A binder for this site has to cover a patch of oily side chains while satisfying the polar groups scattered among them. The surface combines a short strand, nonpolar helical residues and adjoining loops, and burying it takes water away from backbone groups and charges that may then need new partners. The target is a putative DNA-binding, helix-turn-helix protein from Pseudomonadaceae, and the binder is a nanobody.

Target sequence: MKAIRKHERLTQQEICELLEISISTWKKYEAAIIEMGLPPIMKICNHPRLKKYTLWLMTGDTAPDCGQISPL

Starting nanobody: QVQLVESGGGLVQAGGSLRLSCAASGSISSFNRYGWYRQAPGKERELVAAISRSGSTNYADSVKGRFTISRDNAKNTVYLQMNSLKPEDTAVYYCNFYQVILSVDSVRYGYYWGKGTPVTVSS

The two are predicted to dock like this:
Amino acid sequence: MKAIRKHERLTQQEICELLEISISTWKKYEAAIIEMGLPPIMKICNHPRLKKYTLWLMTGDTAPDCGQISPL
Amino acid sequence: QVQLVESGGGLVQAGGSLRLSCAASGSISSFNRYGWYRQAPGKERELVAAISRSGSTNYADSVKGRFTISRDNAKNTVYLQMNSLKPEDTAVYYCNFYQVILSVDSVRYGYYWGKGTPVTVSS
């Protein structure tokens, strides 16, 4: 979660606004305090700005020729 | 929790070779992506090489043909063989392992960094 936000140069507040997730919940995801269920993952994977991380987020792989990148 | 320890860095003359090792405190077979990154003073950290669980590799353009990433699951270690070293390769080298653990209704992520091993290439 944090890697994606940092690579996009977004604050926690800004990414929460993009994804419509509460900042308290987002902070727990970044600290690995709670597991992520499917709904917040689908918000990331379907977001036009963030969907480029989908393959990495779910598998660790990348496909730059197909527009799928790692945030690090 | 998995701990990563890099080794094999040091001082080497241009044209020389080094082999970096990243030893894990536990099994590495469950990770999804294994990577080497480097950071020179005053520069951003950059990807050097990555290998996936399936064996697919990915290299920065600046190191292609000179560096080789590999892993040994039996030894819980990932290697970076660095050949034909240049002064521009001078940096602190970090290993990083990425893990995605799927369950029926959730996902858990692991993202682990080593402490780094310095590499200096003299001209």
């Amino acid at each position: 979660m944090k890697a994606i936000r940092k690579h996009e140069r977004l604050t926690q507040q800004e990414i929460c606004e993009l994804l419509e997730i509460s900042i308290s919940t987002w902070k727990k995801y970044e600290a690995a305090i709670i597991e992520m269920g499917l709904p917040p993952i689908m918000k990331i994977c379907n977001h036009p700005r963030l969907k480029k991380y989908t393959l990495w987020l779910m598998t660790g792989d990348t496909a730059p020729d197909c527009g799928q990148i790692s945030p690090l | 929790q998995v701990q990563l320890v890099e080794s094999g860095g040091g001082l080497v003359q241009a044209g020389g070779s080094l082999r970096l090792s990243c030893a894990a405190s536990g099994s590495i077979s469950s990770f999804n992506r294994y990577g080497w990154y480097r950071q020179a003073p005053g520069k951003e950290r950059e990807l050097v090489a990555a290998i996936s669980r399936s064996g697919s590799t990915n290299y920065a353009d600046s190191v292609k043909g000179r560096f080789t990433i590999s892993r040994d699951n039996a030894k819980n270690t990932v290697y970076l063989q660095m050949n034909s070293l240049k002064p521009e390769d001078t940096a602190v080298y970090y290993c990083n392992f990425y893990q995605v653990i799927l369950s029926v209704d959730s996902v858990r992520y692991g993202y682990y960094w080593g402490k780094g091993t310095p590499v200096t290439v003299s001209s």

All structures and outcomes here come from calculation, and no affinity has been measured. Nanobody residues are numbered sequentially along the chain. Each candidate is compared with the parent, the best design so far, and its replacements are kept only if it wins. The starting nanobody has no reliably predicted position on the target.

The first candidate carries R33H in the binder's CDR1, and predicted binding is weaker. Histidine is shorter than arginine and mostly uncharged, but neither design docks convincingly, so there are no contacts to explain the difference.

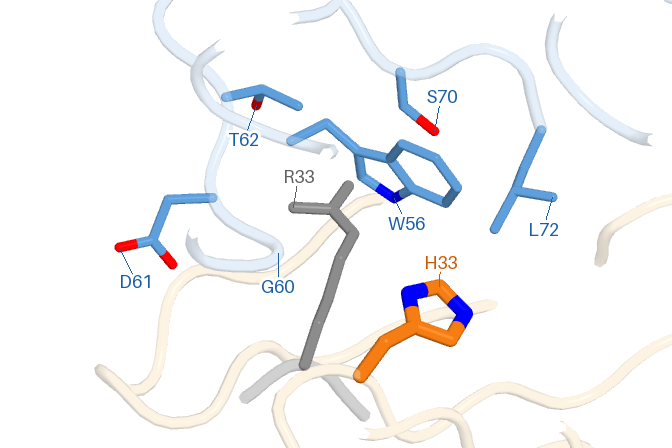
R33H near target W56, G60, D61 and T62, with the old side chain gray, the new one orange and target residues blue. These views use one predicted model apiece and draw its polar contacts as dashes; the text goes by what most predictions agree on, which may be fewer bonds.

With L102Y and S103R in CDR3, the modelled interaction gets stronger, and a defined complex appears. Y102 hydrogen-bonds to the backbone of target M58, while R103 lies against target E35 and forms a salt bridge. Both offer polar chemistry that the old residues could not, though their contributions cannot be separated. This candidate becomes the parent.

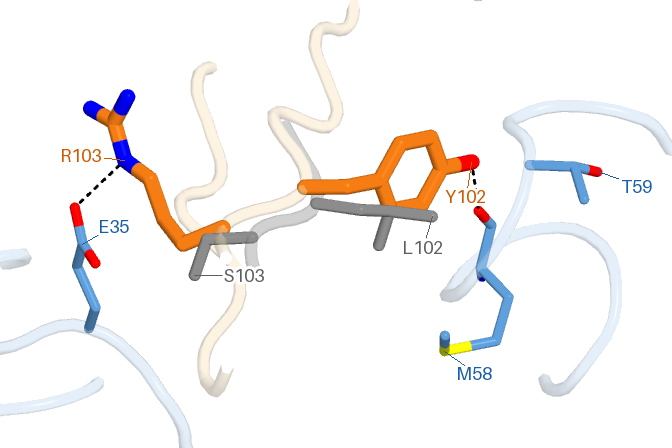
L102Y and S103R with target E35, M58 and T59.

Y109M, also in CDR3, is disfavored by the calculation. The parent's tyrosine rests against target M1, M36 and L57 and hydrogen-bonds to the L57 backbone. With methionine, the docking becomes uncertain. A flexible nonpolar chain seems a poor substitute for a broad, rigid ring.

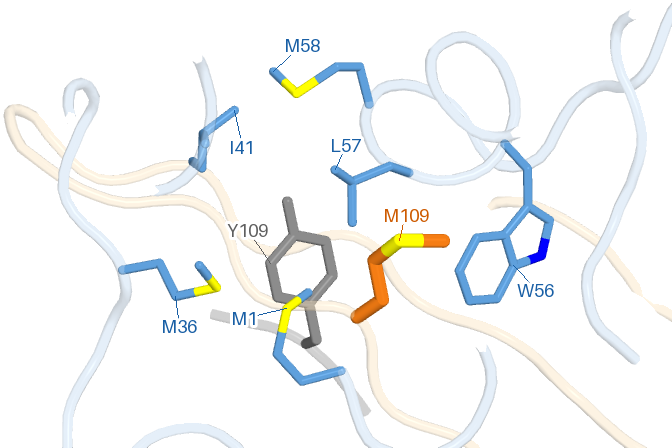
Y109M laid onto the parent's pose, with target M1, M36, I41, W56, L57 and M58.

When the same position receives Y109D, predicted affinity decreases sharply, again without a dependable complex. Aspartate removes the ring and would put a charge among the target's methionines and leucine, where shedding its water is probably costly.

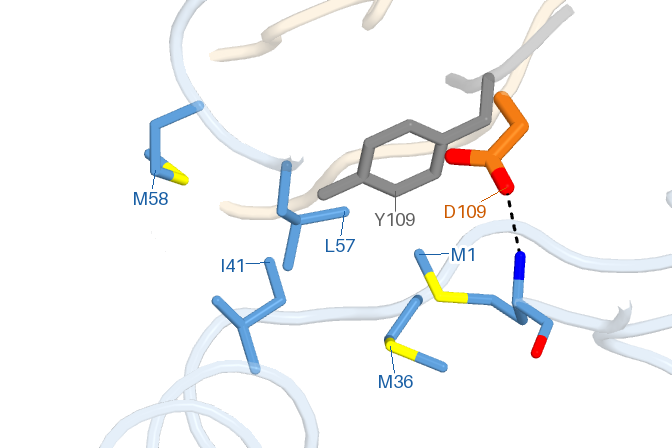
Y109D with target M1, M36, I41, L57 and M58.

Pairing S52D in CDR2 with R108D in CDR3 makes the modelled interaction much weaker. In the parent, S52 grazes target D61 and R108 leans on target E35. The candidate has no settled position. Each replacement would bring an acid near another acid, so repulsion is plausible at either place.

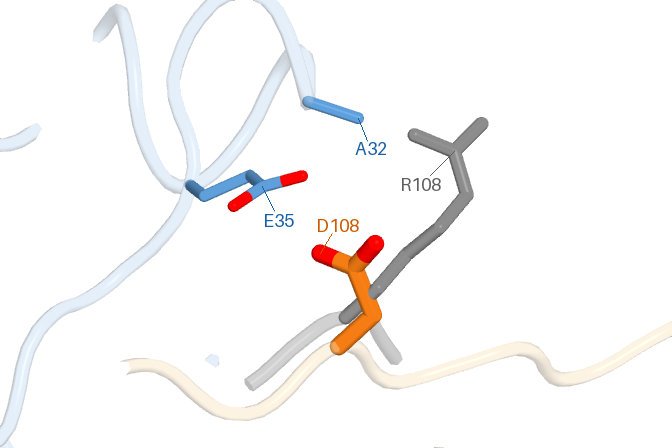
R108D with target A32 and E35.

The candidate with Y102P and Y109G is far inferior by the score. It gives up the tyrosine bonded to the target's M58 backbone and the one lying against M1, M36 and L57, and no reliable complex remains. Proline and glycine could also disturb the shape of CDR3.

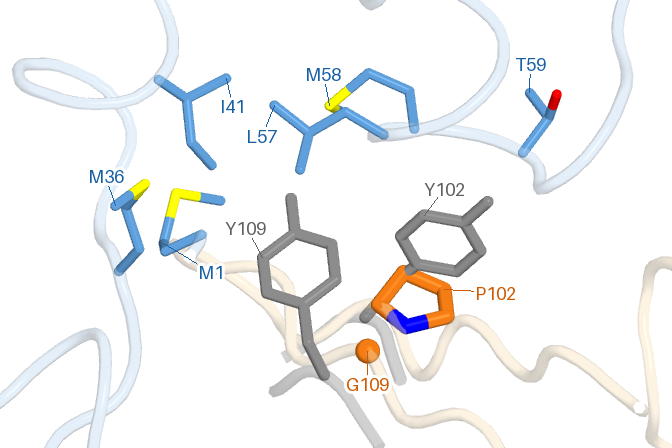
Y109G and Y102P with target M1, M36, I41, L57, M58 and T59.

For R103W, predicted affinity decreases. Tryptophan has plenty of surface but cannot reproduce arginine's salt bridge to target E35, and the model no longer places the nanobody with confidence. This suggests that charge matters more than bulk here.

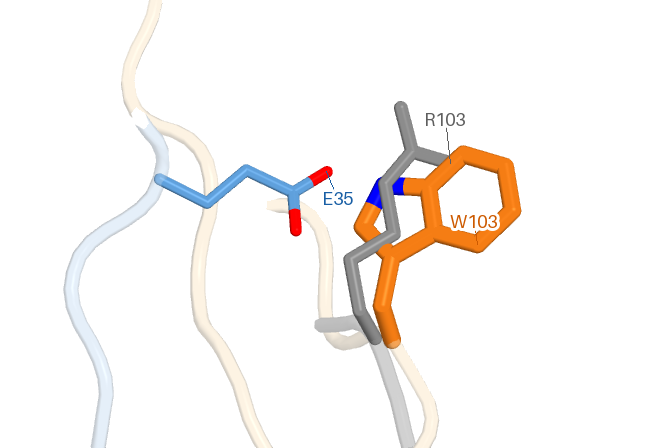
R103W with target E35.

Y109F makes predicted binding much stronger. Removing the hydroxyl sacrifices the hydrogen bond to the target's L57 backbone, yet the ring keeps M1, M36 and L57 and now reaches I34, I41 and M58. The backbone of F109 also pairs with that of I34. Nearby, binder Y98 trades a bond to the W56 backbone for packing on L57, V107 meets M58, and R108 shifts from E35 to I33.

The likely explanation is that a wholly nonpolar ring settles more fully into this hydrophobic pocket. A hydrogen bond can be worth less than the packing it prevents. F109 passes into the new parent.

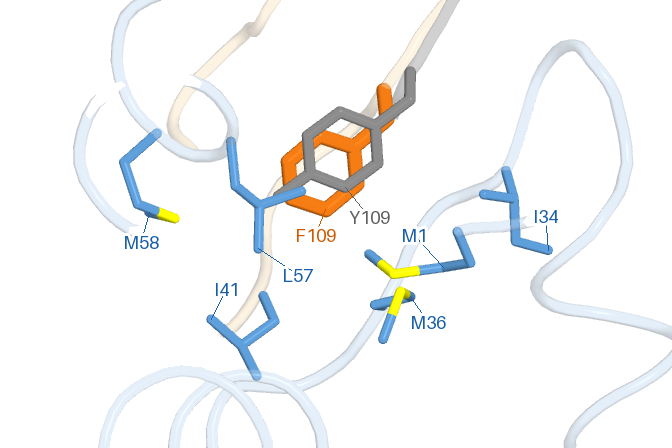
Y109F with target M1, I34, M36, I41, L57 and M58.

Next door, R108S is strongly disfavored by the calculation. Serine gains a hydrogen bond to target E35 but loses arginine's contact with I33. The effects spread: binder F109 loses both its packing and its backbone bond with I34, and V107 leaves M58. The long arginine may help hold this stretch of CDR3 against the target's strand.

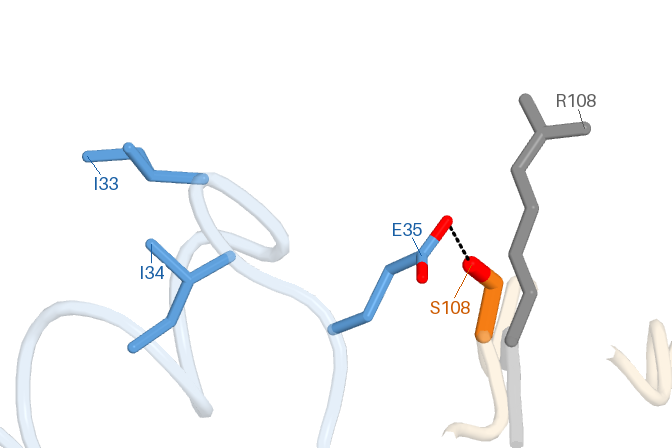
R108S with target I33, I34 and E35.

I101T and D105Y, both in CDR3, give a candidate that is superior by the score. Position 101 has no lasting target contact before or after. D105 only brushes target G37 and L38, whereas Y105 makes a backbone-to-backbone hydrogen bond with L38. Binder S52 also gains a bond to D61, while R108 leaves I33. Since the L38 bond uses main-chain atoms, the benefit may lie in loop conformation, and neither replacement can be credited alone. Both are carried forward.

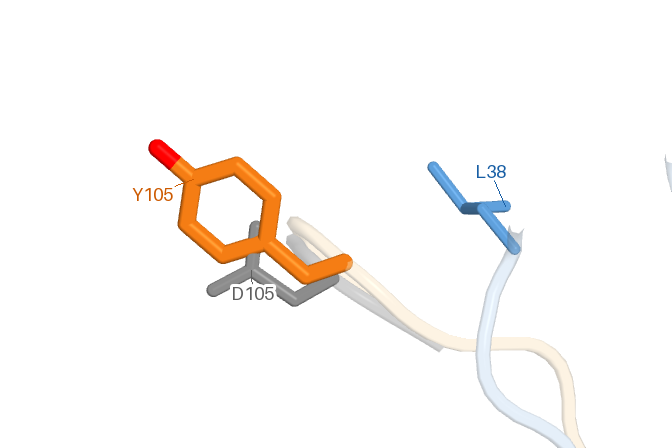
D105Y with target L38.

Combining N32T in CDR1 with Y102F makes predicted binding much weaker. The new residues still touch target T59 and M58, respectively, but neither keeps its predecessor's hydrogen bond to the backbone there. Contact with target W56 also passes from binder Y98 to R33. Unlike the pocket around F109, this edge of the site appears to reward polar side chains.

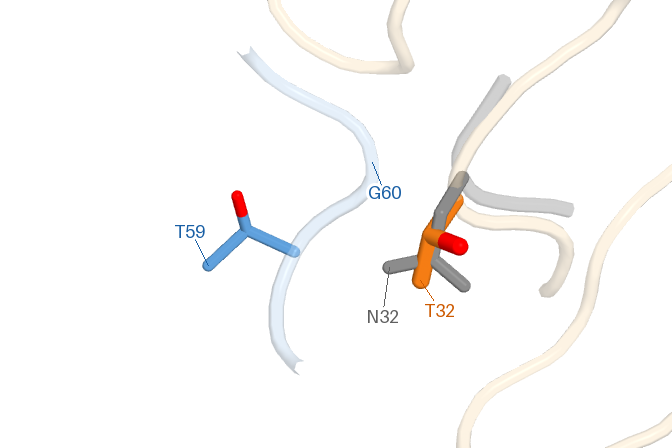
N32T with target T59 and G60.

With R33Q and F109Y, the modelled interaction gets far weaker. Glutamine preserves arginine's hydrogen bond to the target's G60 backbone but loses the packing there. Tyrosine recovers its bond to L57 while losing side-chain contact with I34 and M58, and binder Y98 and V107 come away from L57 and M58. This largely reverses the gains of Y109F, although R33Q may share the cost.

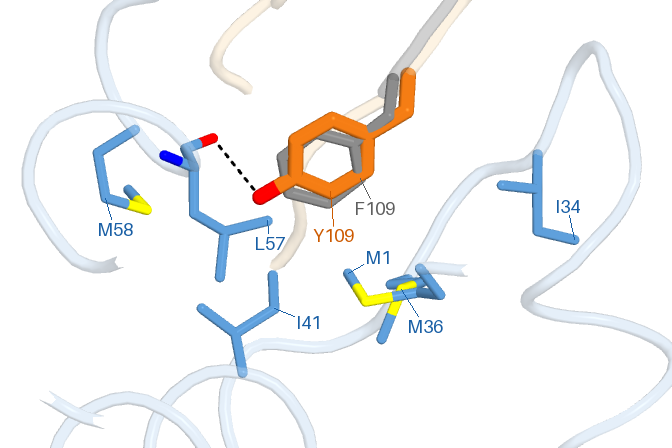
F109Y with target M1, I34, M36, I41, L57 and M58.

Y98W, near the base of CDR3, causes a large decrease in predicted affinity. Tyrosine lies against target W56, L57 and G60. Tryptophan still hydrogen-bonds to the L57 backbone but packs against I41 instead, and the nanobody docks differently. The larger ring probably does not fit the original arrangement.

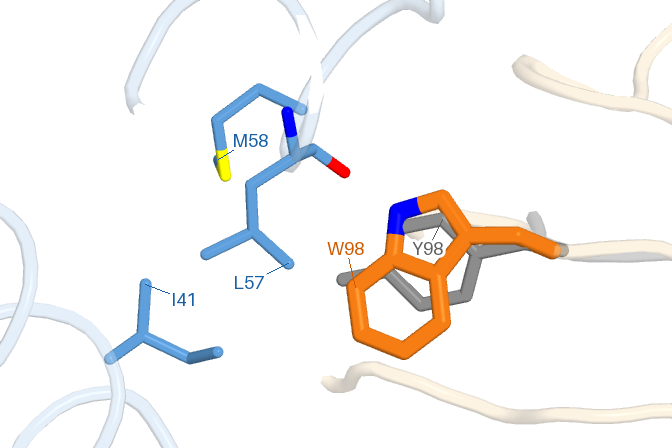
Y98W with target I41, L57 and M58, the parent laid onto the new pose.

Predicted affinity increases with Y111L in CDR3. Leucine retains the backbone pairing with target A32 and the contact with L72, but gives up W56, and binder S52 loses its bond to D61. These contacts do not explain the gain, though a smaller side chain might ease crowding. The candidate takes over as parent.

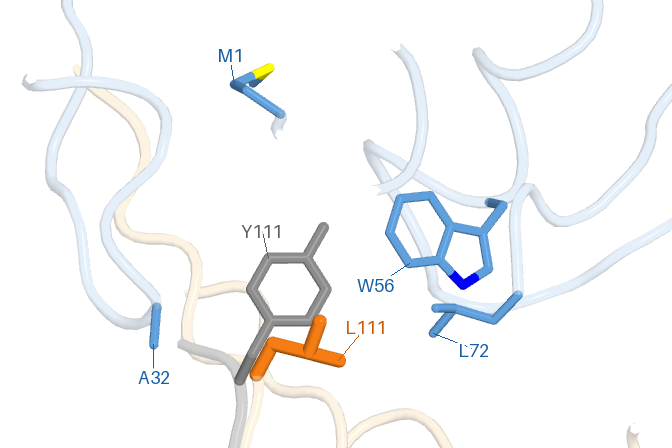
Y111L with target M1, A32, W56 and L72.

The calculation strongly disfavors R33N together with Y105W. Position 105 only skims target G37 and L38 with either ring. N33 keeps arginine's contacts with G60 and adds hydrogen bonds to D61 and the T59 backbone, but binder N32 loses its hold on T59 altogether. The new bonds may simply displace a better arrangement, though the tryptophan could also be responsible.

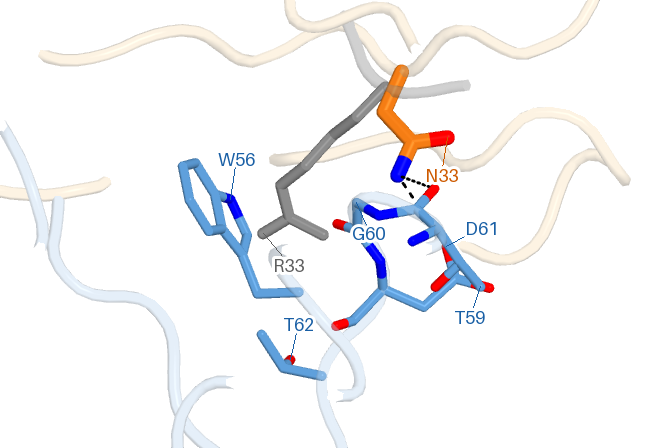
R33N with target W56, T59, G60, D61 and T62.

R103S with F109Y is far inferior by the score. Serine hardly reaches target E35, so the salt bridge disappears, and tyrosine again bonds to the L57 backbone while losing M58. Binder Y98 exchanges its packing on L57 for a bond to the W56 backbone, and R33 loses its bond to G60. Both replacements undo features of earlier gains, so either could contribute.

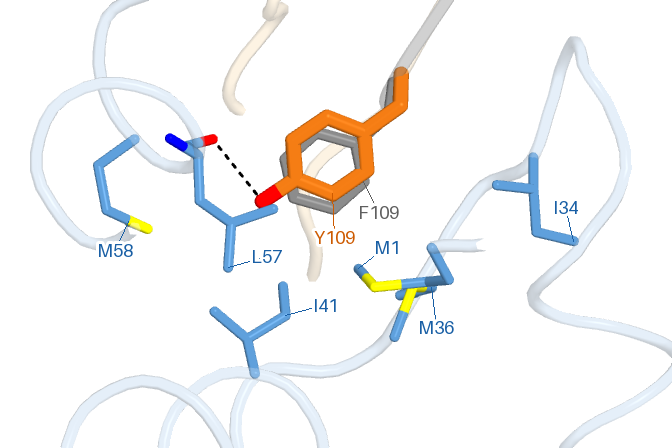
F109Y with target M1, I34, M36, I41, L57 and M58.

Predicted binding is much weaker for N32E in CDR1 plus V100L in CDR3. Glutamate still touches target T59 but lacks asparagine's backbone hydrogen bond, perhaps because a carboxylate cannot act as a donor. Leucine keeps valine's contact with M58 and extends to T59, while binder Y102 stops packing against M58. The extra bulk may crowd that neighbor.

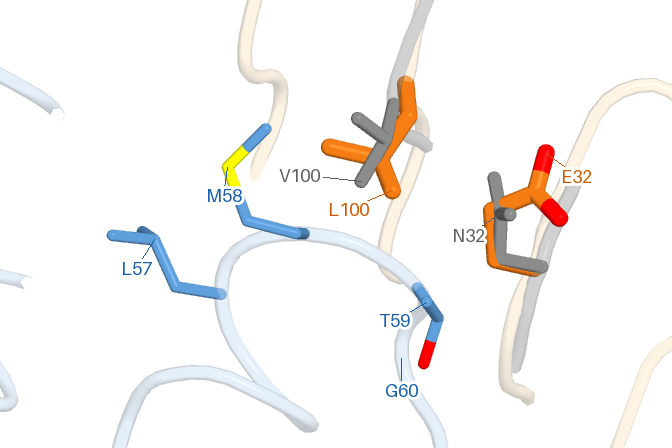
V100L and N32E with target L57, M58, T59 and G60.

Under R108N and Y112T, both in CDR3, the modelled interaction gets much weaker and the docking becomes unreliable. In this parent, R108 only grazes target I33, I34 and E35, while Y112 rests on I33. Losing the ring's cover over I33 may matter, as may arginine's support of the loop.

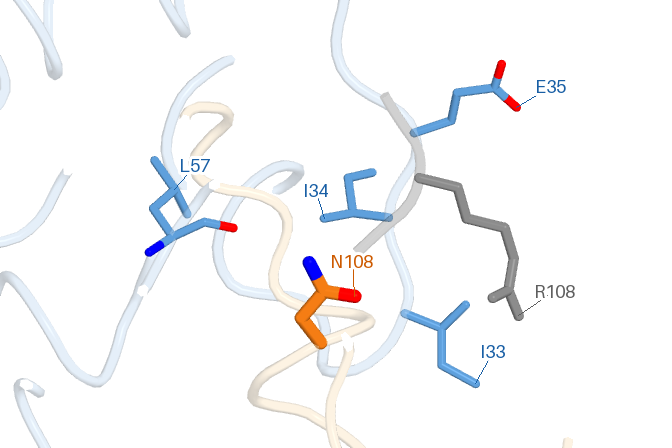
R108N laid onto the parent's pose, with target I33, I34, E35 and L57.

The best design overall carries I101T, L102Y, S103R, D105Y, Y109F and Y111L. Its interface is confidently modelled, and its predicted binding is much stronger than that of the starting nanobody.

Final nanobody: QVQLVESGGGLVQAGGSLRLSCAASGSISSFNRYGWYRQAPGKERELVAAISRSGSTNYADSVKGRFTISRDNAKNTVYLQMNSLKPEDTAVYYCNFYQVTYRVYSVRFGLYWGKGTPVTVSS

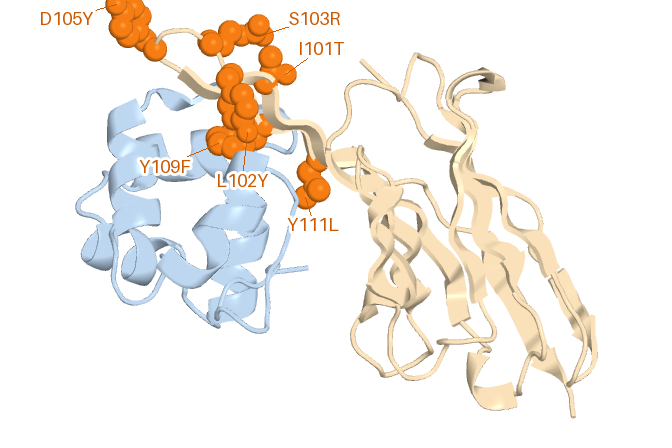
The whole final complex, with the target pale blue, the binder pale orange and the side chains that differ from the start as orange spheres.

The predictions favor, above all, a nonpolar aromatic ring at binder position 109, filling the pocket of target M1, I34, M36, I41, L57 and M58. Around it, CDR3 follows the target's strand, with the backbones of V107, F109 and L111 bonded to M36, I34 and A32. Target E35 is best met by a positive side chain at 103, accompanied by a hydrogen bond from S106.

Along target L57 to G60, the calculations prefer side chains that both pack and hydrogen-bond to the backbone: binder Y98, Y102, N32 and R33, with the compact V100 against M58. Leucine is favored over tyrosine at 111, beside target L72. At the margins, binder Y112 covers I33, framework Y37 and W113 contact L72, and framework E44 forms a salt bridge with R9, although none of these was varied alone.

The results argue against a hydroxyl, a charge or the loss of the ring at 109, a larger ring at 98, and shorter side chains in place of R108. They also caution against acids facing E35 or D61, and against accepting a new hydrogen bond that costs neighboring residues their packing.